The target, a Clostridium hydrogenase formation chaperone of the HypC/HybG/HupF family: MCLGVPLKVIKIHGKEAVGEINNITKKIRIDFVPNVQIGDFVMVHAGFALDVMEKEDANETIDILNQVMEKENEL

The starting binder, a nanobody: QVQLQESGGGLVQPGGSLRLSCAASGDVSSIDAVGWYRQSPGKQRELVATIASDGSTYHVYSVKGRFTISRENAKNAWYLQMNSLKPEDTGVYYCHAALKYDPPSWGQGTQVTVSS

The two are predicted to dock like this:
């Protein structure tokens, strides 16, 4: 099961960007997605954005991640 | 600076295989990740596969299961093994190095033609 972690791009500076999920930010490299724009969602692996995700797909992935984390707290 | 040289392209029949090579020289320690791109006639250059310095790989959906990116650290070389080639894979393949402190380096490209 390979579930990529989507981040929303909130800042871009050169070959670097800041991505965000659930109010957590990460510095990422955008060398492989040079046309990315602020507001786009990207799939991140090993600190690099590798694909620009459709917004609906990114939101589905985030919802699944949130459901998993909520179930861990029910024990 | 980093210089990249691709090789291994050619003419192949559908279903055939090729192995592309990318040799790096210069400041090779500055390479953080390597990617292969391709450009089909009349289309934009597109990412095909990446390998990061920790060895983790990514392949785009259209080549997953057919292409494999790899690297040989002792030779400062990266490879793209292309199996089950299709006419749609025809294009110029470029090696791309993401560098620590500089804009990325690109090779000159190698032609892959898949045709009967």
């Amino acid at each position: 099961m390979c579930l990529g972690v989507p981040l929303k791009v909130i800042k871009i500076h050169g070959k670097e960007a800041v991505g965000e999920i659930n109010n957590i930010t990460k510095k990422i490299r955008i060398d492989f997605v040079p046309n990315v724009q602020i507001g786009d969602f990207v799939m991140v692996h090993a600190g690099f954005a590798l694909d620009v995700m459709e917004k609906e797909d990114a939101n589905e992935t985030i919802d699944i991640l949130n459901q998993v984390m909520e179930k861990e707290n029910e024990l | 600076q980093v210089q990249l040289q691709e090789s291994g392209g050619g003419l192949v029949q559908p279903g055939g295989s090729l192995r592309l090579s990318c040799a790096a020289s210069g400041d090779v320690s500055s390479i953080d990740a390597v990617g292969w791109y391709r450009q089909s006639p009349g289309k934009q250059r597109e990412l095909v596969a990446t390998i990061a310095s920790d060895g983790s790989t990514y392949h785009v959906y259209s080549v997953k299961g057919r292409f494999t990116i790899s690297r040989e650290n002792a030779k400062n070389a990266w490879y793209l093994q292309m199996n089950s080639l299709k006419p749609e894979d025809t294009g110029v393949y470029y090696c791309h190095a993401a560098l620590k402190y500089d804009p990325p380096s690109w090779g000159q490209g190698t032609q892959v033609t898949v045709s009967s």

The site combined a largely hydrophobic patch (target F32, M43, H45, A46, F48 and L50) with the N-terminal loop residues C2, L3 and G4 and the charged K15, R29, D31 and D51. All structures and outcomes here were computed, and none has been tested experimentally. Numbering runs sequentially along each chain, without an antibody scheme.

At the start, binder A33, Y37, L47, T50 and H96 surrounded target F32. Binder D32 formed a salt bridge with target R29, and the CDR3 backbone hydrogen-bonded to target K15 and R29. Each mutant was built from, and compared with, the best design so far, called the template.

The first mutant, G35Y, Y58N and Y101N, showed a loss in predicted binding. It could not be placed reliably, so its contacts were unknown. Binder Y58 had rested against target M43 and L50, greasy side chains that a small, polar asparagine would probably cover poorly.

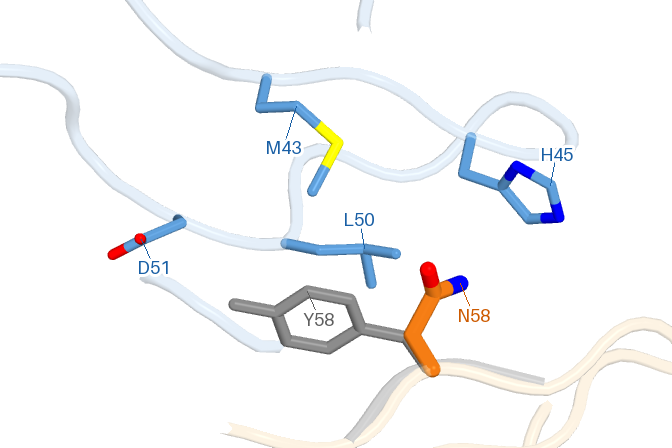
Y58N laid onto the template's pose, with the old side chain gray, the new one orange and target M43, H45, L50 and D51 blue. The close-ups each come from a single predicted structure, whose polar contacts are dashed; the text counts only contacts that most of the models share.

With T50F and K100R, the modelled interaction was greatly reinforced, and this mutant became the template. In CDR2, threonine had reached target F32 and L50, whereas phenylalanine also met H45, A46 and F48. Binder R100 simply kept the backbone hydrogen bond to target K15. Fuller coverage of the hydrophobic patch was the likelier explanation, although the edits were not separated.

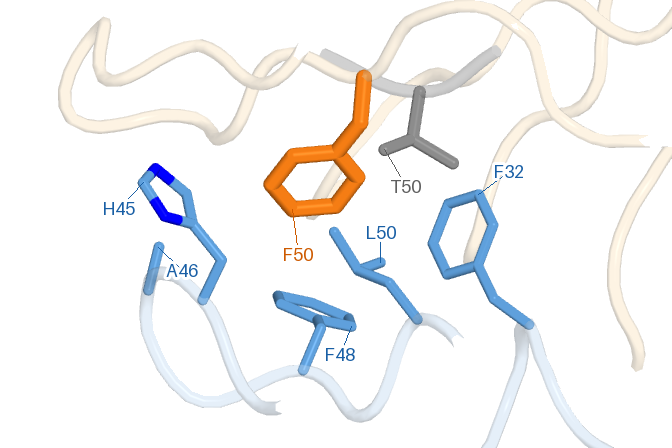
T50F among target F32, H45, A46, F48 and L50.

Judged against the template, F50Y, T57N and Y58P gave much weaker predicted binding. No dependable pose emerged. Tyrosine may have forced a hydroxyl into the hydrophobic patch, while proline removed a ring that had touched target M43, H45 and L50 and could have disturbed the backbone hydrogen bond between binder T57 and target H45.

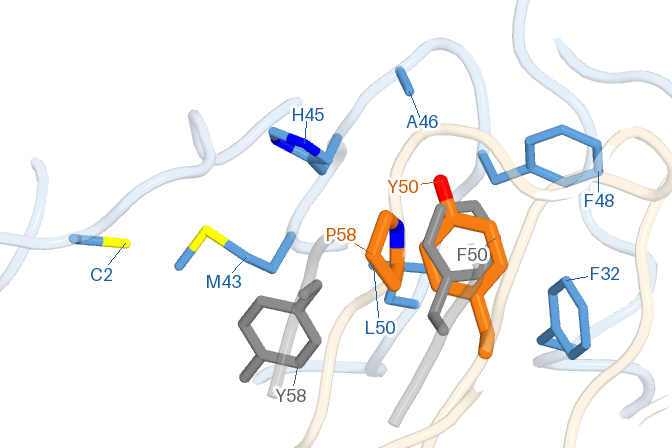
F50Y and Y58P with target F32, M43, H45, F48 and L50.

For D32E, Y58F and H96G, predicted binding increased, and all were carried forward. Binder E32 preserved the salt bridge to target R29. Binder F58 retained target M43, H45 and L50 and added L3 and G4, perhaps fitting closer without the hydroxyl. Glycine at 96 gave up most contact with target F32. The framework also adjusted: Y37 switched its hydrogen bond from the backbone of target F32 to that of L50, and binder L47 gained a backbone hydrogen bond to target D51.

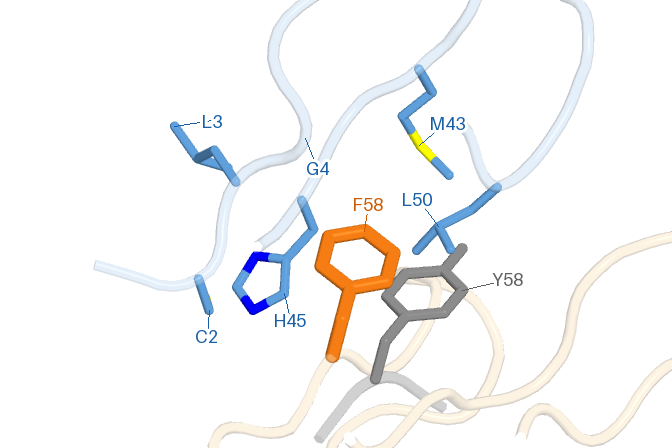
Y58F beside target L3, G4, M43, H45 and L50.

Between the template and the mutant carrying A33M and R100P, the better predicted binder was the template, by far. In CDR1, methionine added target F32 and L50 to alanine's contact with F48, but binder F50 lost target F32 and F48, suggesting competition for the same space. Binder P100 retained the backbone bond to target K15.

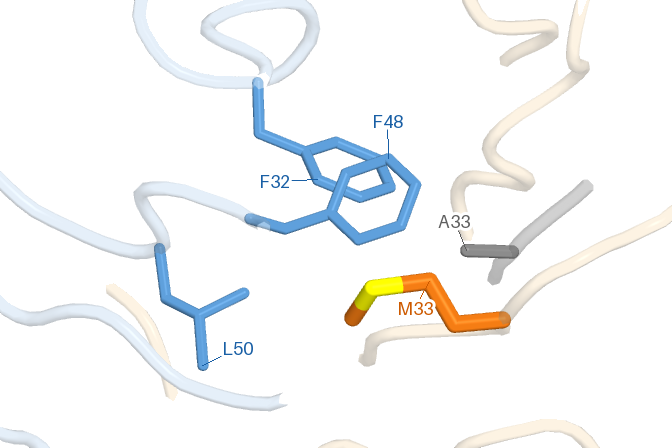
A33M near target F32, F48 and L50.

With F50P, Y101R and D102Y, expected affinity was much lower. Proline touched only target L50, abandoning F32, H45 and F48, and binder L47 lost its hold on target D51. The CDR3 edits left their contacts with target K15 unchanged, pointing to the missing ring as the probable cause.

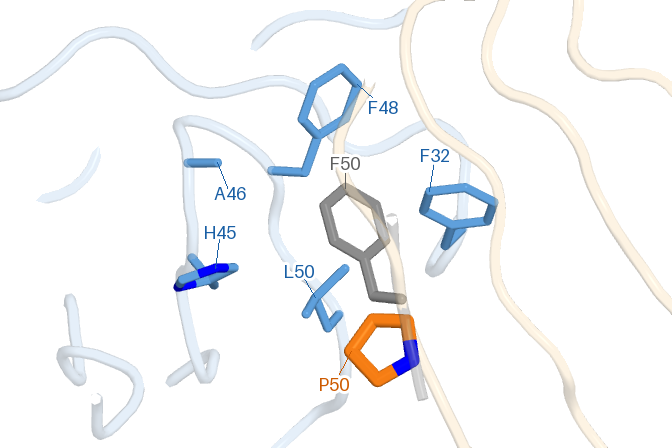
F50P facing target F32, H45, A46, F48 and L50.

The mutant with F50T, F58N and G96H showed a large loss in computed binding. Threonine reached only target F32, which histidine also contacted. Asparagine hydrogen-bonded to the backbone of target L50 but left L3, G4, M43 and H45. The pose shifted and the salt bridge to target R29 broke, so the new polar contact was apparently poor compensation.

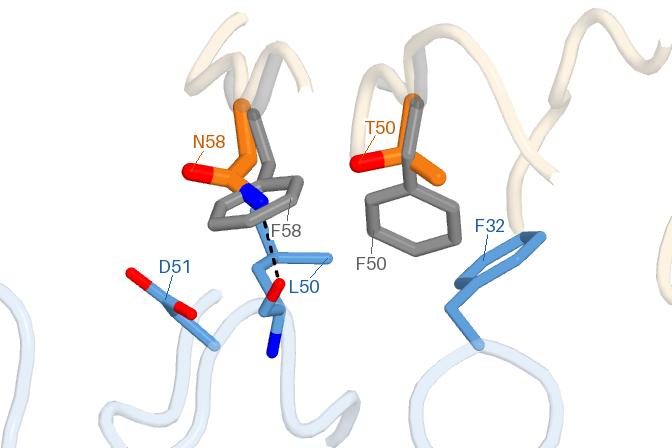
F58N and F50T near target F32, L50 and D51, with the template laid onto the new pose.

A33E and Y101K severely undermined the modelled interaction. The contacts did not explain this: binder position 33 still met target F48, and position 101 still grazed target K15. One possibility was the cost of stripping water from a charged glutamate beside an aromatic ring.

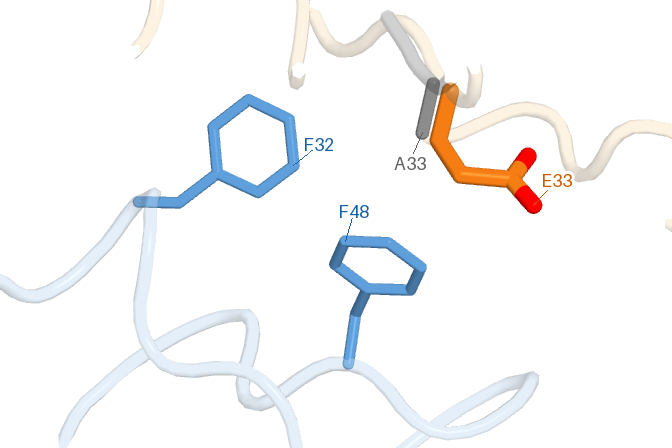
A33E beside target F32 and F48.

Relative to the template, V34K, S56L and D102N conferred greatly diminished predicted binding. Binder positions 34 and 56 stayed marginal to the interface and N102 kept the backbone bond to target K15, although binder L47 lost its hydrogen bond to target D51. These modest changes left the size of the loss unexplained.

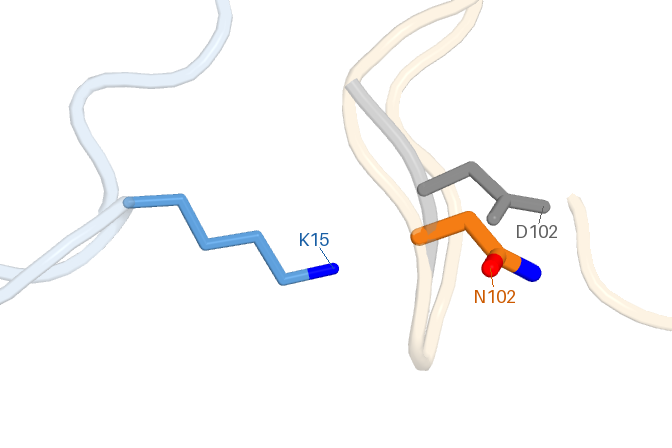
D102N next to target K15.

For F50T and G96H, predicted binding fell sharply. Both edits restored starting residues, yet no trustworthy pose was found. Keeping binder F58 was thus insufficient, plausibly because threonine could not span target F32, H45, F48 and L50, though the histidine may have contributed.

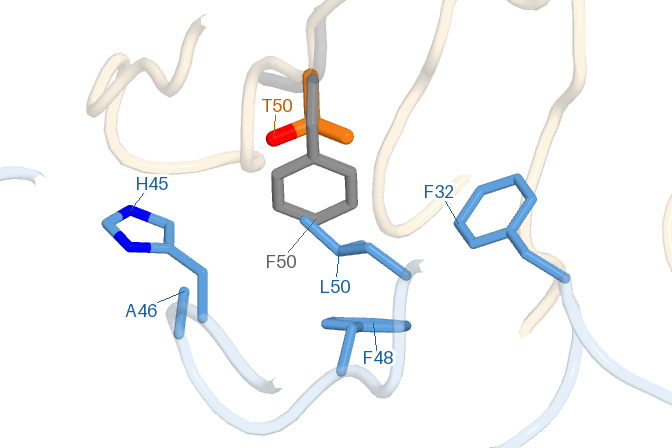
F50T laid onto the template's pose, with target F32, H45, A46, F48 and L50.

Of the template and the mutant bearing A52D, R100I and P104A, the mutant was predicted to bind better, and it became the new template. Each edited position kept its role: D52 skimmed target A46, I100 bonded through its backbone to target K15, and A104 lay against target D31. Elsewhere, binder A33 gained target F32 and binder Y37 gained packing against target L50, so the benefit may have been indirect.

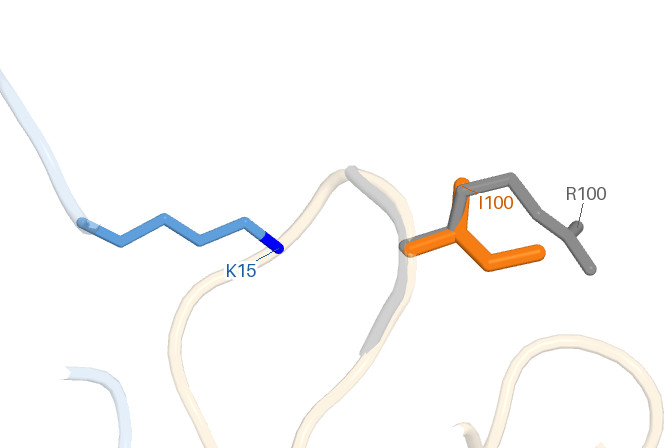
R100I next to target K15.

After F58N and G96H, expected affinity was far below the template's. Asparagine hydrogen-bonded to target H45 and the backbone of L3 but lost G4 and M43. Histidine regained target F32, while framework contacts with target L50 and D51 were lost. New hydrogen bonds again seemed unable to replace nonpolar packing.

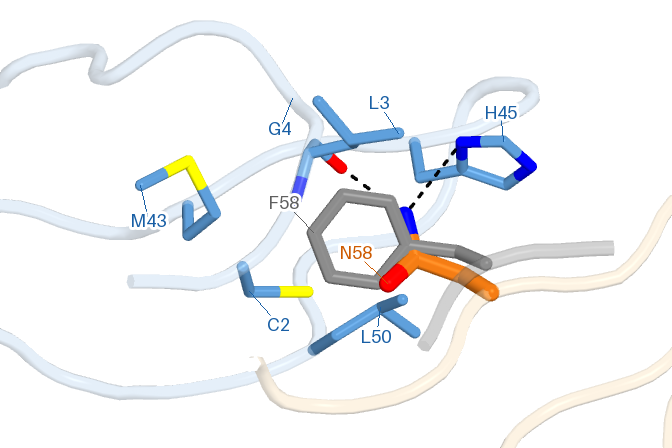
F58N among target L3, G4, M43, H45 and L50.

The mutant with D52P and F58V lost ground in predicted binding. Proline made fuller contact with target A46, but valine reached only target L3 and H45, giving up G4, M43 and L50. This suggested that position 58 needed reach as well as hydrophobicity.

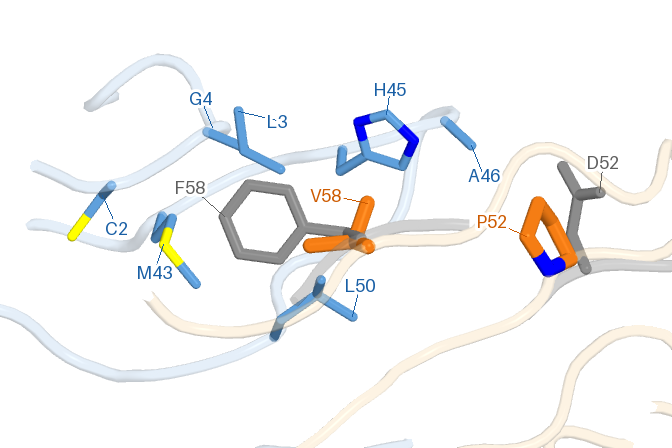
F58V and D52P with target L3, G4, M43, H45, A46 and L50.

E32D and F58S weakened the modelled interaction. Aspartate maintained the salt bridge to target R29, whereas serine kept only target H45 among the ring's partners. The lost packing was therefore the more plausible cause.

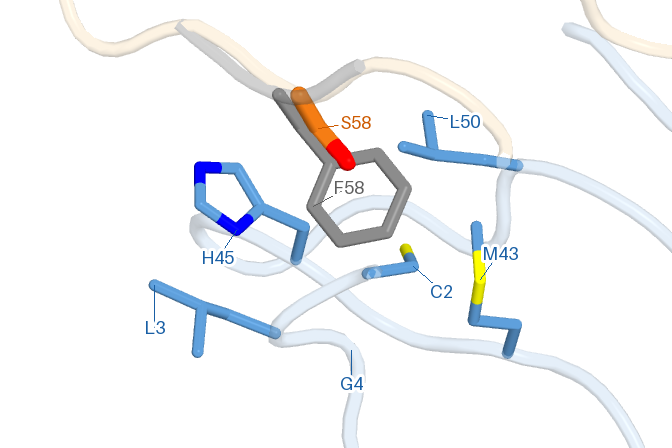
F58S near target L3, G4, M43, H45 and L50.

Against the template, A33E, V34T and A97L gave much poorer predicted binding. The mutant's placement was uncertain. Binder V34 and A97 had hardly reached the target, but A33 had nestled against target F32 and F48, where a larger, charged residue was probably unwelcome.

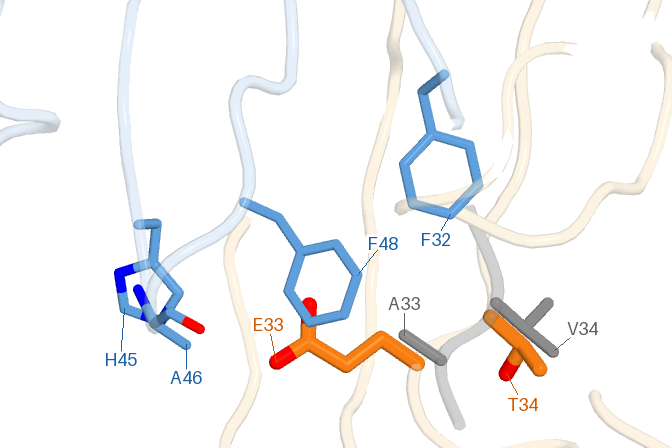
A33E and V34T laid onto the template's pose, with target F32, H45, A46 and F48.

For A33T, G96D and L99S, computed binding dropped steeply. Without a reliable pose, only the old contacts offered clues. Threonine and aspartate would have brought bulk and polarity near target F32, while binder L99 had bonded to target K15 and R29 through its backbone, as serine could in principle also do.

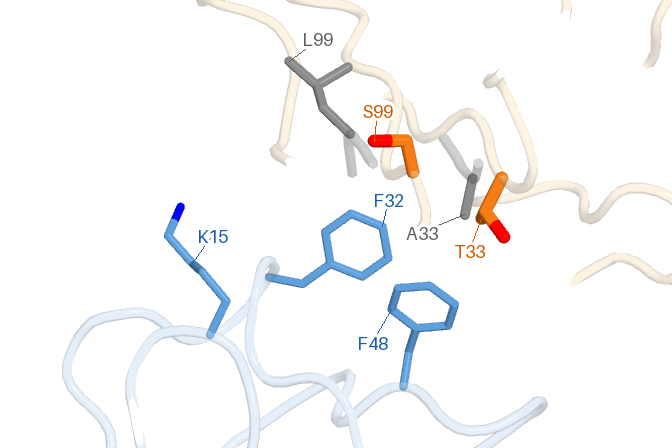
L99S and A33T with target K15, F32 and F48.

When the mutant with F50Y and A98V was set beside the template, the template was much the stronger predicted binder. No convincing pose was obtained. Both tyrosine mutants at position 50 had now fared badly, consistent with a poorly tolerated hydroxyl, but valine might also have crowded target D31, F32 and F48, where alanine had fitted.

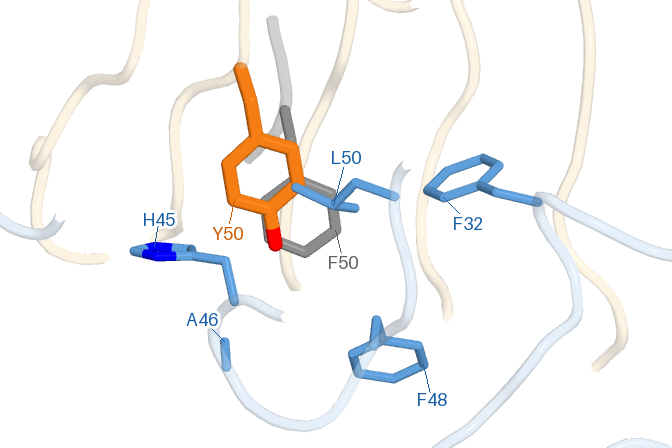
F50Y among target F32, H45, A46, F48 and L50.

With F50L, L99V and A104R, expected affinity was far lower. The complex could not be modelled with confidence. Leucine, though hydrophobic, lacked the flat face that phenylalanine had offered target F32, H45 and F48. Arginine might have paired with target D31, but any such benefit did not rescue the mutant.

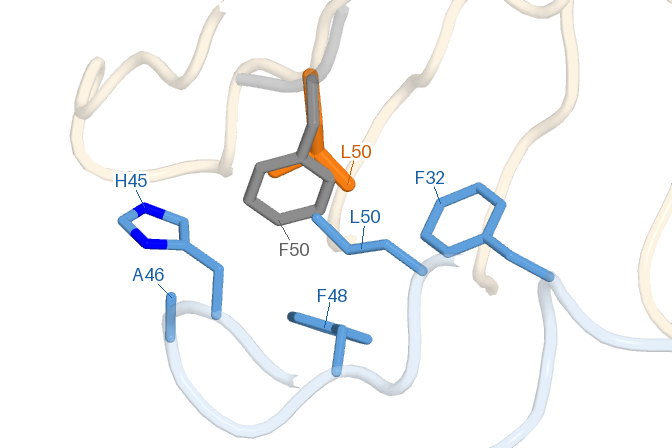
F50L facing target F32, H45, A46, F48 and L50.

The best design overall carried D32E, T50F, A52D, Y58F, H96G, K100I and P104A. It was predicted to bind far better than the start, with a confidently modelled interface.

Its sequence: QVQLQESGGGLVQPGGSLRLSCAASGDVSSIEAVGWYRQSPGKQRELVAFIDSDGSTFHVYSVKGRFTISRENAKNAWYLQMNSLKPEDTGVYYCGAALIYDPASWGQGTQVTVSS

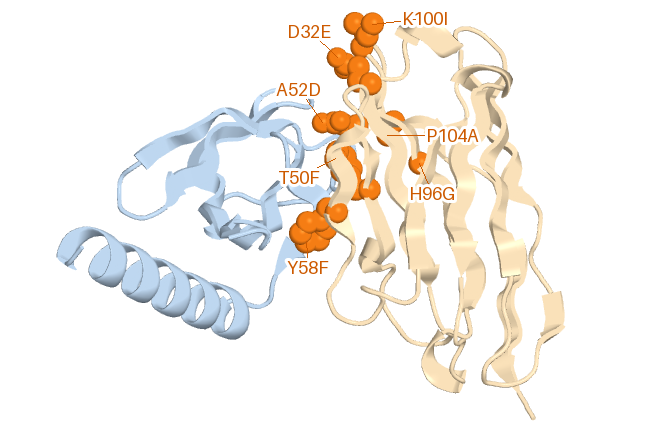
The final complex, with the target pale blue, the binder pale orange and side chains that differ from the start as orange spheres.

For this target, the predictions favored phenylalanine at binder position 50, covering target F32, H45, A46, F48 and L50, and another at 58, covering target G4, M43, H45 and L50. Around these rings they favored small binder residues (A33, G96 and A98), with framework Y37, L47 and W106 completing the packing. An acidic residue at binder position 32 paired with target R29, while the CDR3 backbone at 99, 100 and 102 held target K15, a contact that survived varied side chains at 100 and 102. Because edits always came in groups, these preferences remain inferences. The predictions argued against tyrosine or non-aromatic residues at 50, small or polar residues at 58, and added bulk or charge at 33.